A tryptophan, its broad indole ring projecting from a helix, is the most distinctive residue of the site considered here. It belongs to the target, a Rhizobiaceae transcriptional regulator containing an XRE-family helix-turn-helix domain. All structures and binding effects described here are predicted by computation, not measured in a laboratory.

Target sequence: MTRPDHHPEITSHMASFIRDRRKALGLSLDDVANRMGSSKAHIWELENGRSKNPTLWMILGLCEALQCSLNALIGKDVSQPLFTESEMALIDAHRKIFGGPSQ

Starting nanobody: QVQLVESGGGLVQAGGSLRLSCAASGFPPNLPVSAWFRRAPGKEREFVAYISVILESIEYTDSVKGRFTISRDHAKNTVSLQMNSLRPEDTAVYYCAKRRYFAGGSIVYWGQGTRVTVSA

Predicted complex (target, then binder):
């Protein structure tokens, strides 16, 4: 069952950011896919706004492959909205998964 | 894939300084999240510091705040730990760690460690 896109402005920003950043780095779709263990088709879908709810691991993999921050990828130009619970969970999960202080 | 080599350890007197370096090679380059951990004799490995491009953040364990500084050199693909005001309790093997993220998860790469001994 496909869920609605709760954040179409983030989806749109992410699509154009991925394309522009990839080109600025001189990377092909295959290059990005290889860096993050995905497929060329999947990266193409992301660049064209067809992937509305990428997983946490997709988001983190994109940050690594495109050598960018999470804020840059999802667009802090959101002149107003606070991070949603999902977005905050992504940030918190990154800290926990890397084996932060609670180990 | 990614190989990590630590350097800069040694013997130093309390109050002294050391700078550790972690050189990374392999694919993919310039992993954006790096950390330092340490293992003192007879103890479990503990977190010391991390630097994350993804979160735009630097964090330290409380016992080293104000004394240790983590930094990153993108061009040389290295991460460093400047350790000042060293104390005997800082004696440990220090390990560099880097995490690679991909669509299906992540994996962590570890260096072999560099020994730091702080004498009274």
């Amino acid at each position: 069952m496909t869920r609605p896109d709760h954040h179409p402005e983030i989806t749109s920003h992410m699509a154009s950011f991925i394309r522009d950043r990839r080109k600025a780095l001189g990377l092909s779709l295959d290059d990005v896919a290889n860096r993050m263990g995905s497929s060329k088709a999947h990266i193409w879908e992301l660049e064209n706004g067809r992937s509305k709810n990428p997983t946490l691991w997709m988001i983190l993999g994109l940050c690594e492959a495109l050598q960018c921050s999470l804020n840059a990828l999802i667009g802090k130009d959101v002149s107003q909205p606070l991070f949603t619970e999902s977005e905050m969970a992504l940030i918190d999960a990154h800290r926990k998964i890397f084996g932060g202080p609670s180990q | 894939q990614v190989q990590l080599v630590e350097s800069g350890g040694g013997l130093v007197q309390a109050g002294g300084s050391l700078r550790l370096s972690c050189a990374a090679s392999g694919f993919p380059p310039n992993l954006p999240v790096s950390a330092w951990f340490r293992r003192a004799p007879g103890k479990e490995r503990e977190f010391v510091a991390y630097i994350s491009v993804i979160l735009e953040s630097i964090e330290y364990t409380d016992s080293v705040k104000g004394r240790f500084t983590i930094s990153r050199d993108h061009a040389k693909n290295t991460v460093s730990l400047q350790m000042n005001s060293l104390r005997p309790e800082d004696t440990a093997v220090y390990y560099c760690a880097k995490r690679r993220y991909f669509a299906g998860g992540s994996i962590v790469y570890w260096g072999q460690g560099t020994r730091v001994t702080v004498s009274a």

Numbering runs sequentially along each chain, without an antibody scheme. Every change is made in the nanobody, and each variant is compared with the incumbent, the best design so far.

Q: What does A35I, in CDR1, do to the starting design?

A: Predicted affinity is lower. A methyl group becomes a bulky branched side chain, but neither design can be placed reliably on the target, so contacts cannot explain the loss.

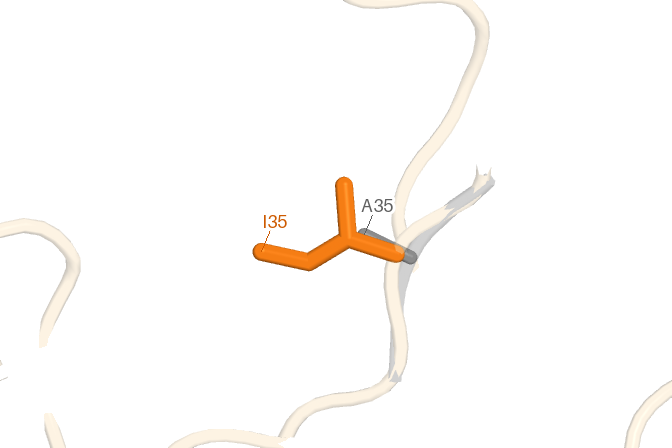
A35I is overlaid with the old side chain gray and the new one orange; target residues, blue in other close-ups, are too distant to appear. Dashes in these pictures mark polar contacts in a single prediction; the discussion ignores those that don't recur across predictions.

Q: How does L55I, in CDR2, fare?

A: It also gives lower predicted affinity, and the starting design remains the incumbent. The side chain's branch moves closer to the backbone, but with the binding mode still uncertain, the cause is unknown.

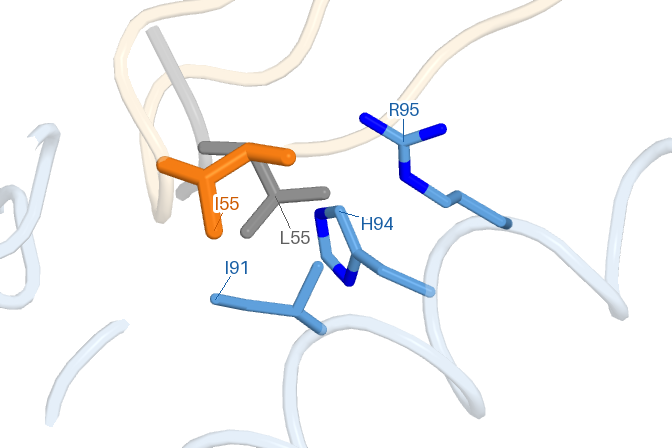
L55I is shown with target Ile91, His94 and Arg95.

Q: What follows from P29Y, in CDR1?

A: Predicted affinity is higher, and this variant becomes the incumbent. The nanobody now adopts a credible pose, with Tyr29 lying against target Arg35 and Glu64 and hydrogen bonding to the latter. Tyrosine probably suits this spot because it offers both a flat surface for those side chains and a hydrogen bond donor. Removing proline may also free the loop.

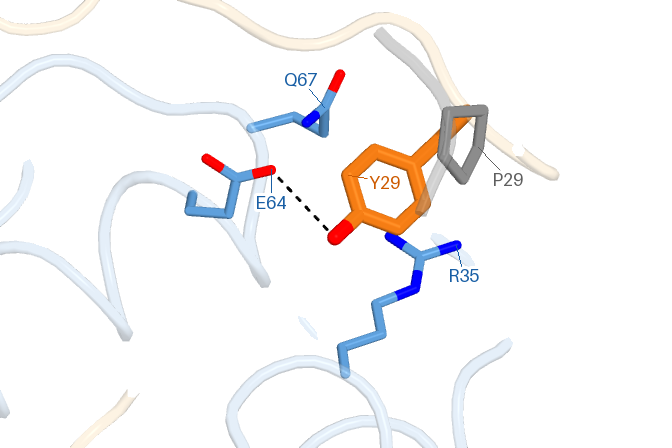
P29Y is shown with target Arg35, Glu64 and Gln67.

Q: What is the effect of S106L, in CDR3?

A: The variant has lower predicted affinity and is dropped. Ser106 rests against target Trp57, whereas with leucine the complex has no dependable arrangement. Leucine often pairs well with tryptophan, but there may be room here only for something small.

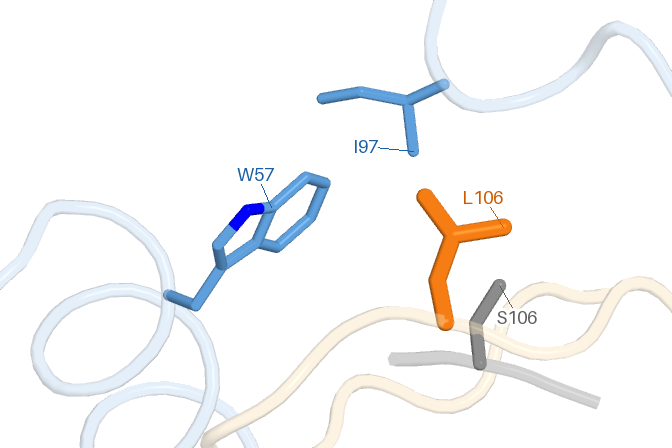
S106L appears beside target Trp57 and Ile97.

Q: How does the CDR1 pair Y29K/N30S compare?

A: Predicted affinity is lower, so neither change is kept. Lys29 retains tyrosine's contacts with target Arg35 and Glu64, reaches target Gln67, and forms a salt bridge to Glu64, as does the nanobody's Arg100. However, the backbone hydrogen bond from Asn30 to Gln67 is gone, and Ser30 makes no lasting contact. The new charge pairs apparently cannot make up for the lost ring, the lost bond, or both.

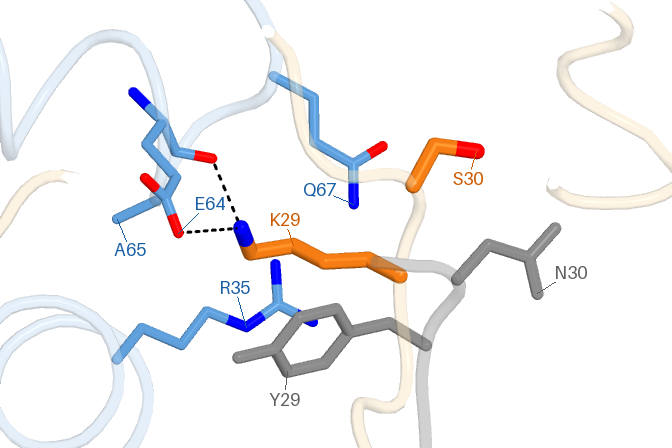
Y29K/N30S is shown with target Arg35, Glu64, Ala65 and Gln67.

Q: What happens with A103W/G105M, in CDR3?

A: Predicted affinity is far lower. In the incumbent, Ala103 makes a backbone-to-backbone hydrogen bond with target Met36, and Gly105 grazes target Trp57. The variant has no reliable pose. Large side chains may prevent such a close approach of the backbones, though either change could be responsible.

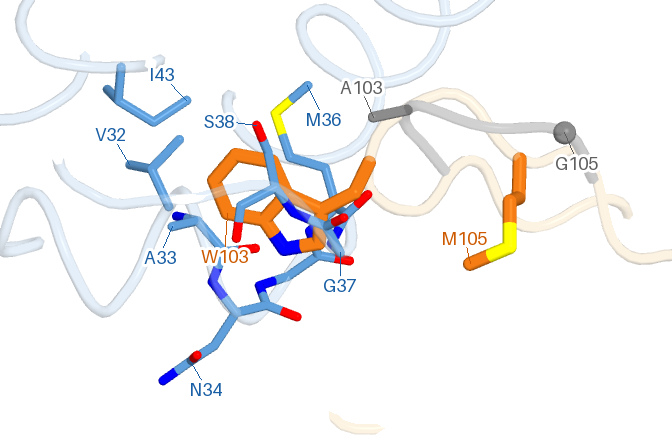
A103W/G105M is laid onto the incumbent's pose near target Arg35, Met36, Gly37 and Ser38.

Q: And G104M, in the same loop?

A: Predicted affinity is about the same, and Gly104 stays. Methionine, like glycine, only brushes target Trp57, so its extra hydrophobic surface seems to go unused.

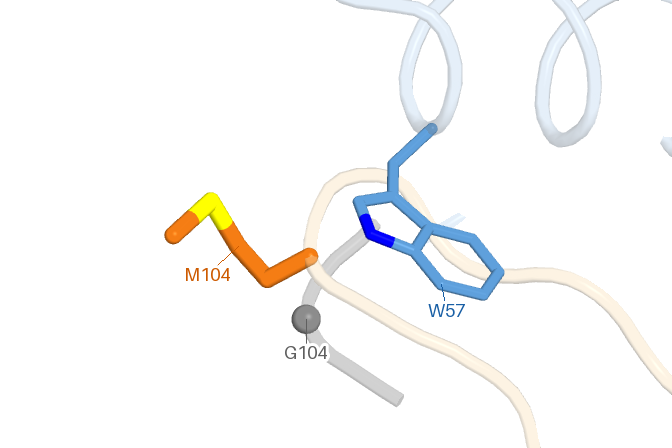
G104M appears beside target Trp57.

Q: What does I107K, further along CDR3, do?

A: It leaves predicted affinity essentially unchanged and is not adopted. Neither isoleucine nor lysine touches the target consistently, which probably explains why a charge is tolerated here.

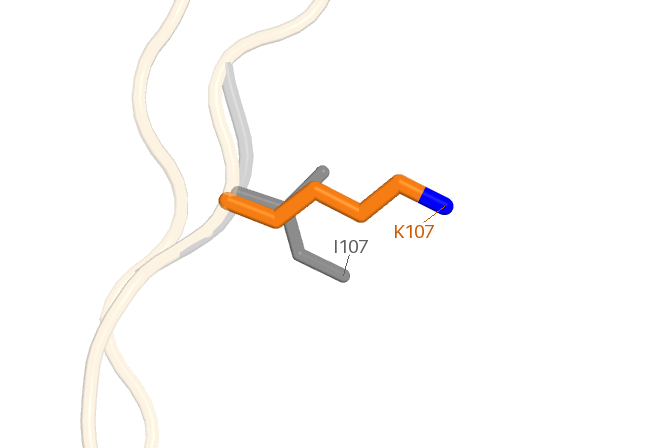
I107K is shown with no target residue near enough to draw.

Q: How does I54T, in CDR2, turn out?

A: Threonine lowers predicted affinity. Ile54 sits against target Cys63 and His94 while its backbone hydrogen bonds to that of target Leu70. Thr54 preserves the bond and the Cys63 contact but no longer reaches His94, suggesting that the larger, nonpolar side chain fills this space better.

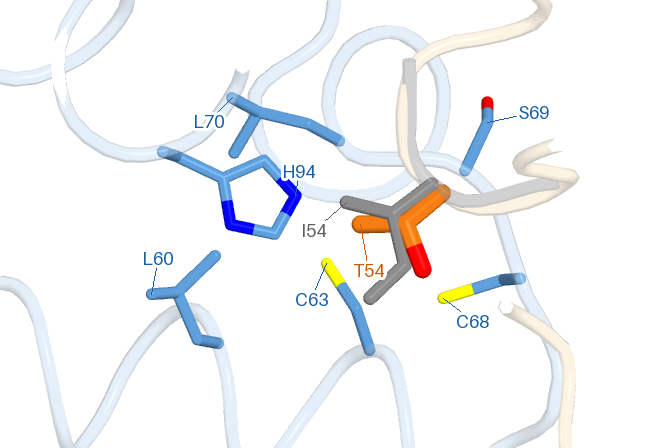
I54T is shown with target Leu60, Cys63, Leu70 and His94.

Q: What about I54D?

A: Predicted affinity is far lower, and Ile54 is retained. The variant cannot be placed with confidence. Aspartate is costly to strip of water, so its charge is probably a poor match for the space isoleucine occupies between target Cys63 and His94.

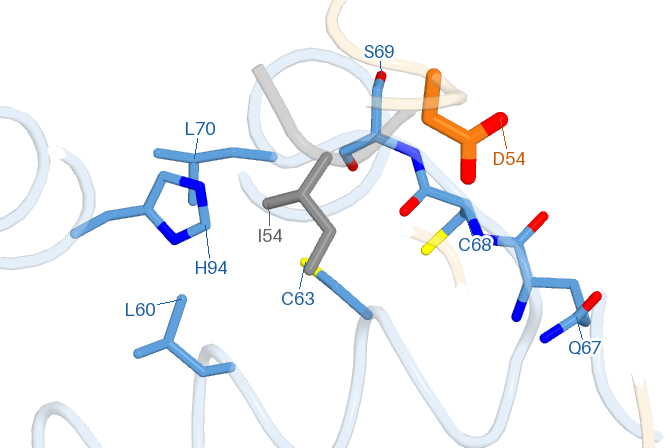
I54D is laid onto the incumbent's pose near target Leu60, Cys63, Leu70 and His94.

Q: What comes of R99G/G105D, in CDR3?

A: The pair gives much lower predicted affinity. Arg99 lies against target Ile97 and Phe98 and hydrogen bonds to the Ile97 backbone, while Gly105 skims target Trp57. No trustworthy pose survives the changes. Losing arginine's packing, putting a charge near the indole, or altering the loop's shape could each contribute.

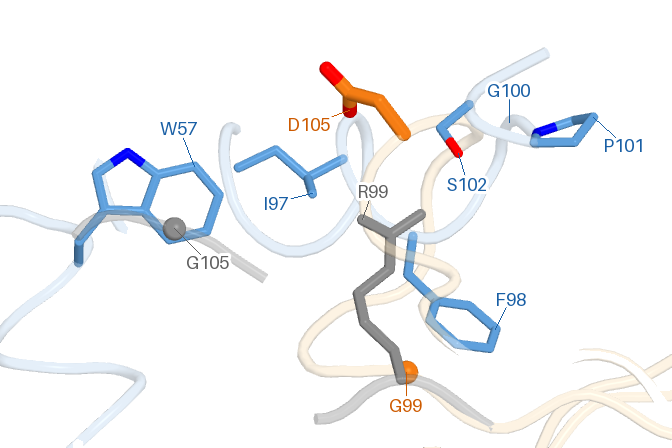
R99G/G105D is laid onto the incumbent's pose near target Trp57, Ile97 and Phe98.

Q: How does R99W compare?

A: Predicted affinity holds roughly level, so Arg99 stays. Trp99 keeps the contact with target Phe98 but gives up those with target Ile97. Elsewhere, Ile54 gains contact with target Leu60, and Arg100 trades its hydrogen bond to the backbone of target Arg35 for a salt bridge with target Glu64. These shifts may cancel out, and a positive charge at position 99 appears dispensable.

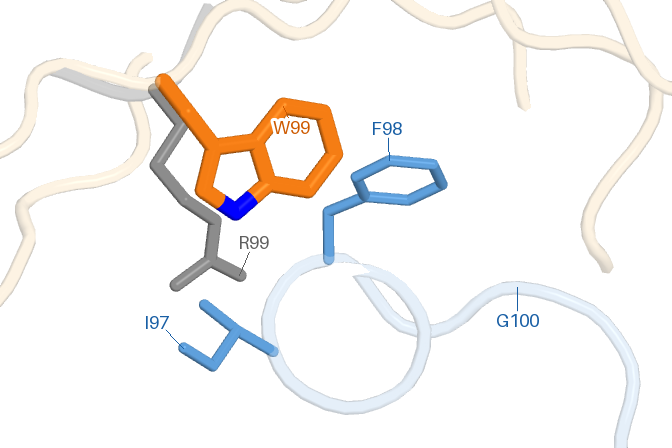
R99W appears with target Ile97, Phe98 and Gly100.

Q: What is the result of R100K/Y101F, in CDR3?

A: Predicted affinity is higher, and both changes join Tyr29 in the incumbent. Lys100 keeps the hydrogen bond to the backbone of target Arg35 and forms a salt bridge with target Glu64, where arginine simply packed. Phe101 still lies on target Trp57 and Leu60 and bonds to Glu64 through its own backbone. It loses tyrosine's packing against Glu64 and target His94, along with the hydrogen bond to His94. A better placed charge or a less polar ring might account for the gain, but the two are not tested separately.

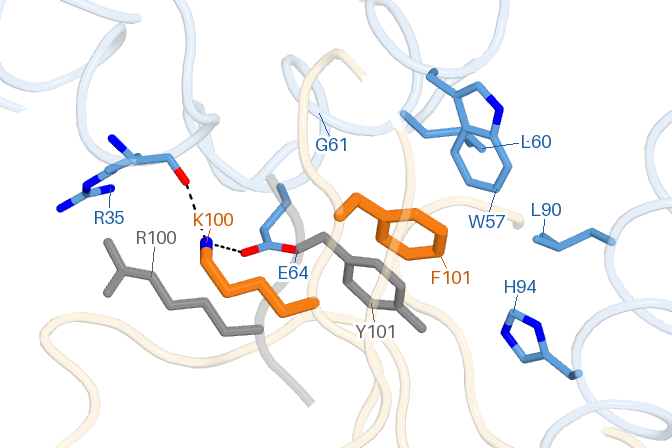
R100K/Y101F is shown with target Arg35, Trp57, Leu60, Glu64 and His94.

Q: Where does F101V lead?

A: To lower predicted affinity, leaving Phe101 in place. Valine still touches target Trp57 and Leu60, keeps the backbone hydrogen bond to target Glu64, and even packs against that residue. The contacts alone do not explain the loss, but a small branched group probably covers this hydrophobic patch less fully than a ring.

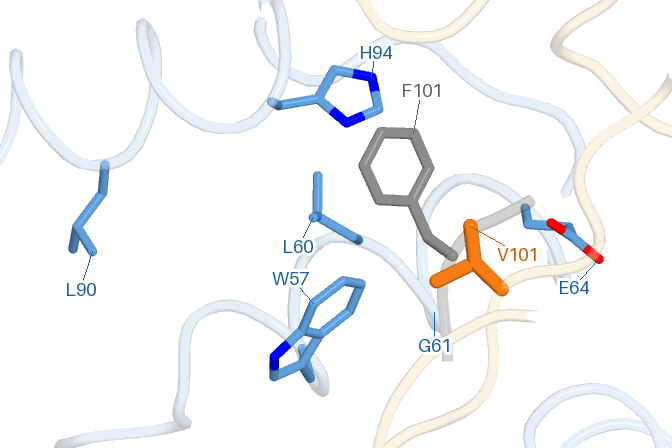
F101V is shown with target Trp57, Leu60, Gly61 and Glu64.

Q: What does P32L, in CDR1, do?

A: Leucine gives higher predicted affinity and is carried forward. Pro32 touches only target Glu64, while Leu32 extends to target Gln67 as well. Phe101 gains packing against Glu64, and Tyr29 loses its hydrogen bond to it. The added packing, perhaps helped by a less constrained backbone, seems to outweigh that bond.

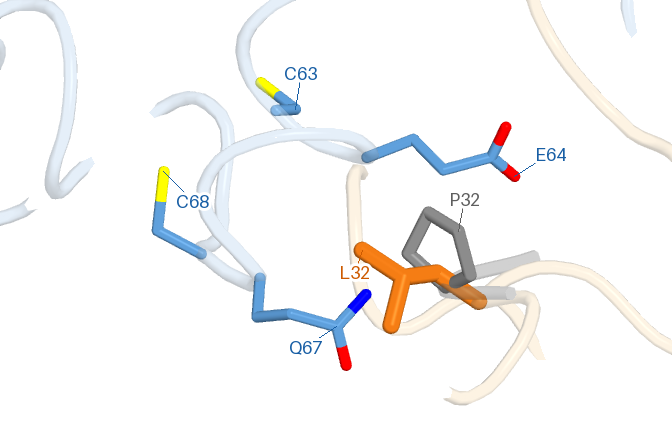
P32L appears with target Cys63, Glu64, Gln67 and Cys68.

Q: How does K100D/I107T, in CDR3, fare?

A: Predicted affinity is far lower, and the variant has no convincing pose. Lys100 bonds to the backbone of target Arg35 and pairs with target Glu64, whereas an aspartate side chain cannot donate that bond and would repel the glutamate. K100D is the likelier cause, since position 107 makes no stable contact and tolerates lysine, but it is not tested alone.

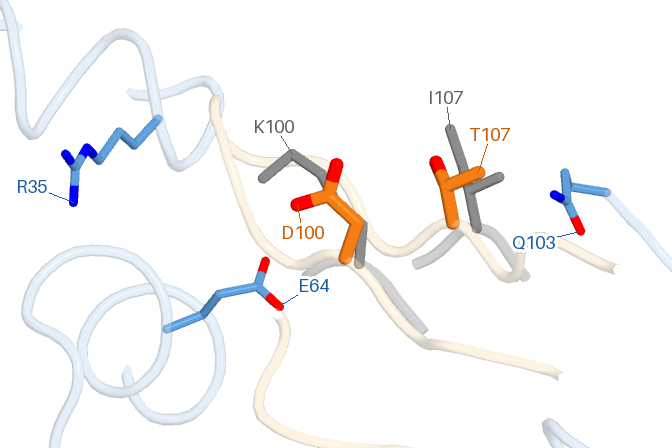
K100D/I107T is laid onto the incumbent's pose near target Arg35, Glu64 and Gln103.

Q: What happens with V33T, in CDR1?

A: Predicted affinity is little changed, and the incumbent stands. Val33 touches target His94 and Phe98, and threonine keeps only Phe98. Meanwhile Leu32 gains a backbone hydrogen bond to target Glu64, Tyr50 meets target Phe98, and Leu55 meets target Arg95. These gains may offset the loss of the Lys100 salt bridge and of Phe101's packing against Glu64.

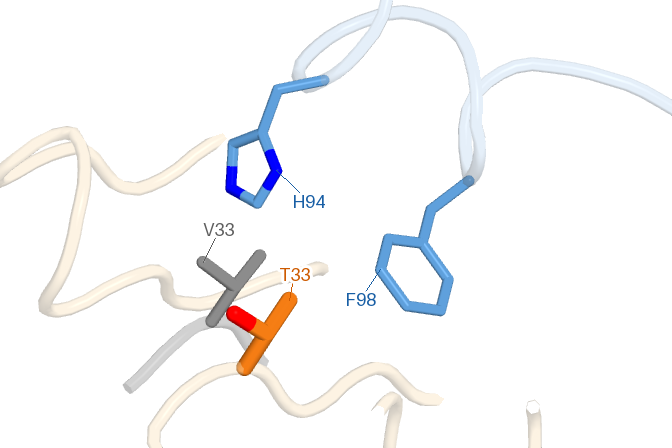
V33T appears beside target His94 and Phe98.

Q: What is the effect of A35S/R99G, spanning CDR1 and CDR3?

A: Predicted affinity is much lower, and neither change is kept. Ala35 rests on target Phe98, which serine hardly reaches. Arg99 lies against target Ile97, while glycine merely grazes target Glu64 and Phe98. Lys100 also loses its salt bridge and its hydrogen bond. Tyr29 gains a hydrogen bond to the backbone of target Arg35, Phe47 meets target Gly99, and Phe101 meets target His94, evidently without compensating. Both variants containing R99G fall steeply, which casts suspicion on that change without isolating it.

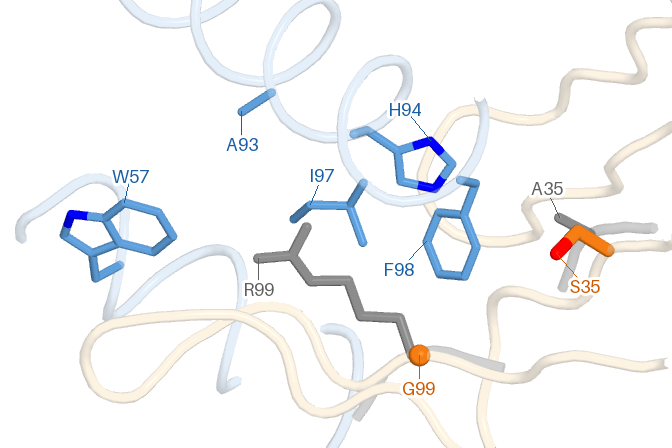
A35S/R99G is shown with target Trp57, His94, Ile97 and Phe98.

The best design overall carries P29Y/P32L/R100K/Y101F. Its predicted affinity is far higher than that of the starting nanobody, and its interface is modelled with moderate confidence.

Final sequence: QVQLVESGGGLVQAGGSLRLSCAASGFPYNLLVSAWFRRAPGKEREFVAYISVILESIEYTDSVKGRFTISRDHAKNTVSLQMNSLRPEDTAVYYCAKRKFFAGGSIVYWGQGTRVTVSA

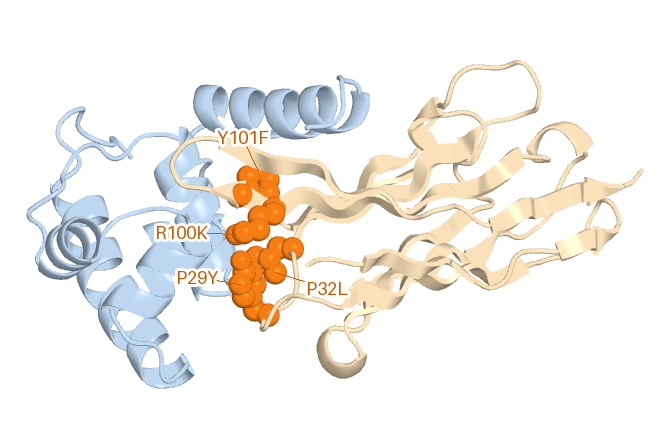
The whole complex shows the target in pale blue and the nanobody in pale orange, with side chains that differ from the start as orange spheres.

Against this target, the predictions favor a binder that surrounds target Glu64 and covers the hydrophobic surface beside it. In CDR1, that means tyrosine at 29 and leucine at 32 in place of prolines, both lying against target Glu64 and Gln67, with the Asn30 backbone bonding to Gln67. Compact side chains at 33 and 35 meet target Phe98. In CDR2, nonpolar Ile54 covers target Leu60 and Cys63 and pairs its backbone with target Leu70, while Leu55 rests on target Ile91 and His94. Ser52 hydrogen bonds to target His94, and Glu56 to target Ser69 and Asn71, though neither position is varied.

In CDR3, the predictions favor a large side chain at 99 near target Ile97 and Phe98, and lysine at 100 facing target Glu64 together with phenylalanine at 101 over target Trp57 and Leu60. Phe102 and the Ala103 backbone engage target Met36, and the small residues at 103, 105 and 106 appear best left alone. Positions 104 and 107 look more forgiving. The computed results argue against a polar or charged residue at 54, a smaller one at 101 and a bulky one at 106. Less certainly, because the evidence comes from paired changes, they also argue against glycine at 99, an acid at 100, and added bulk at 103 or 105.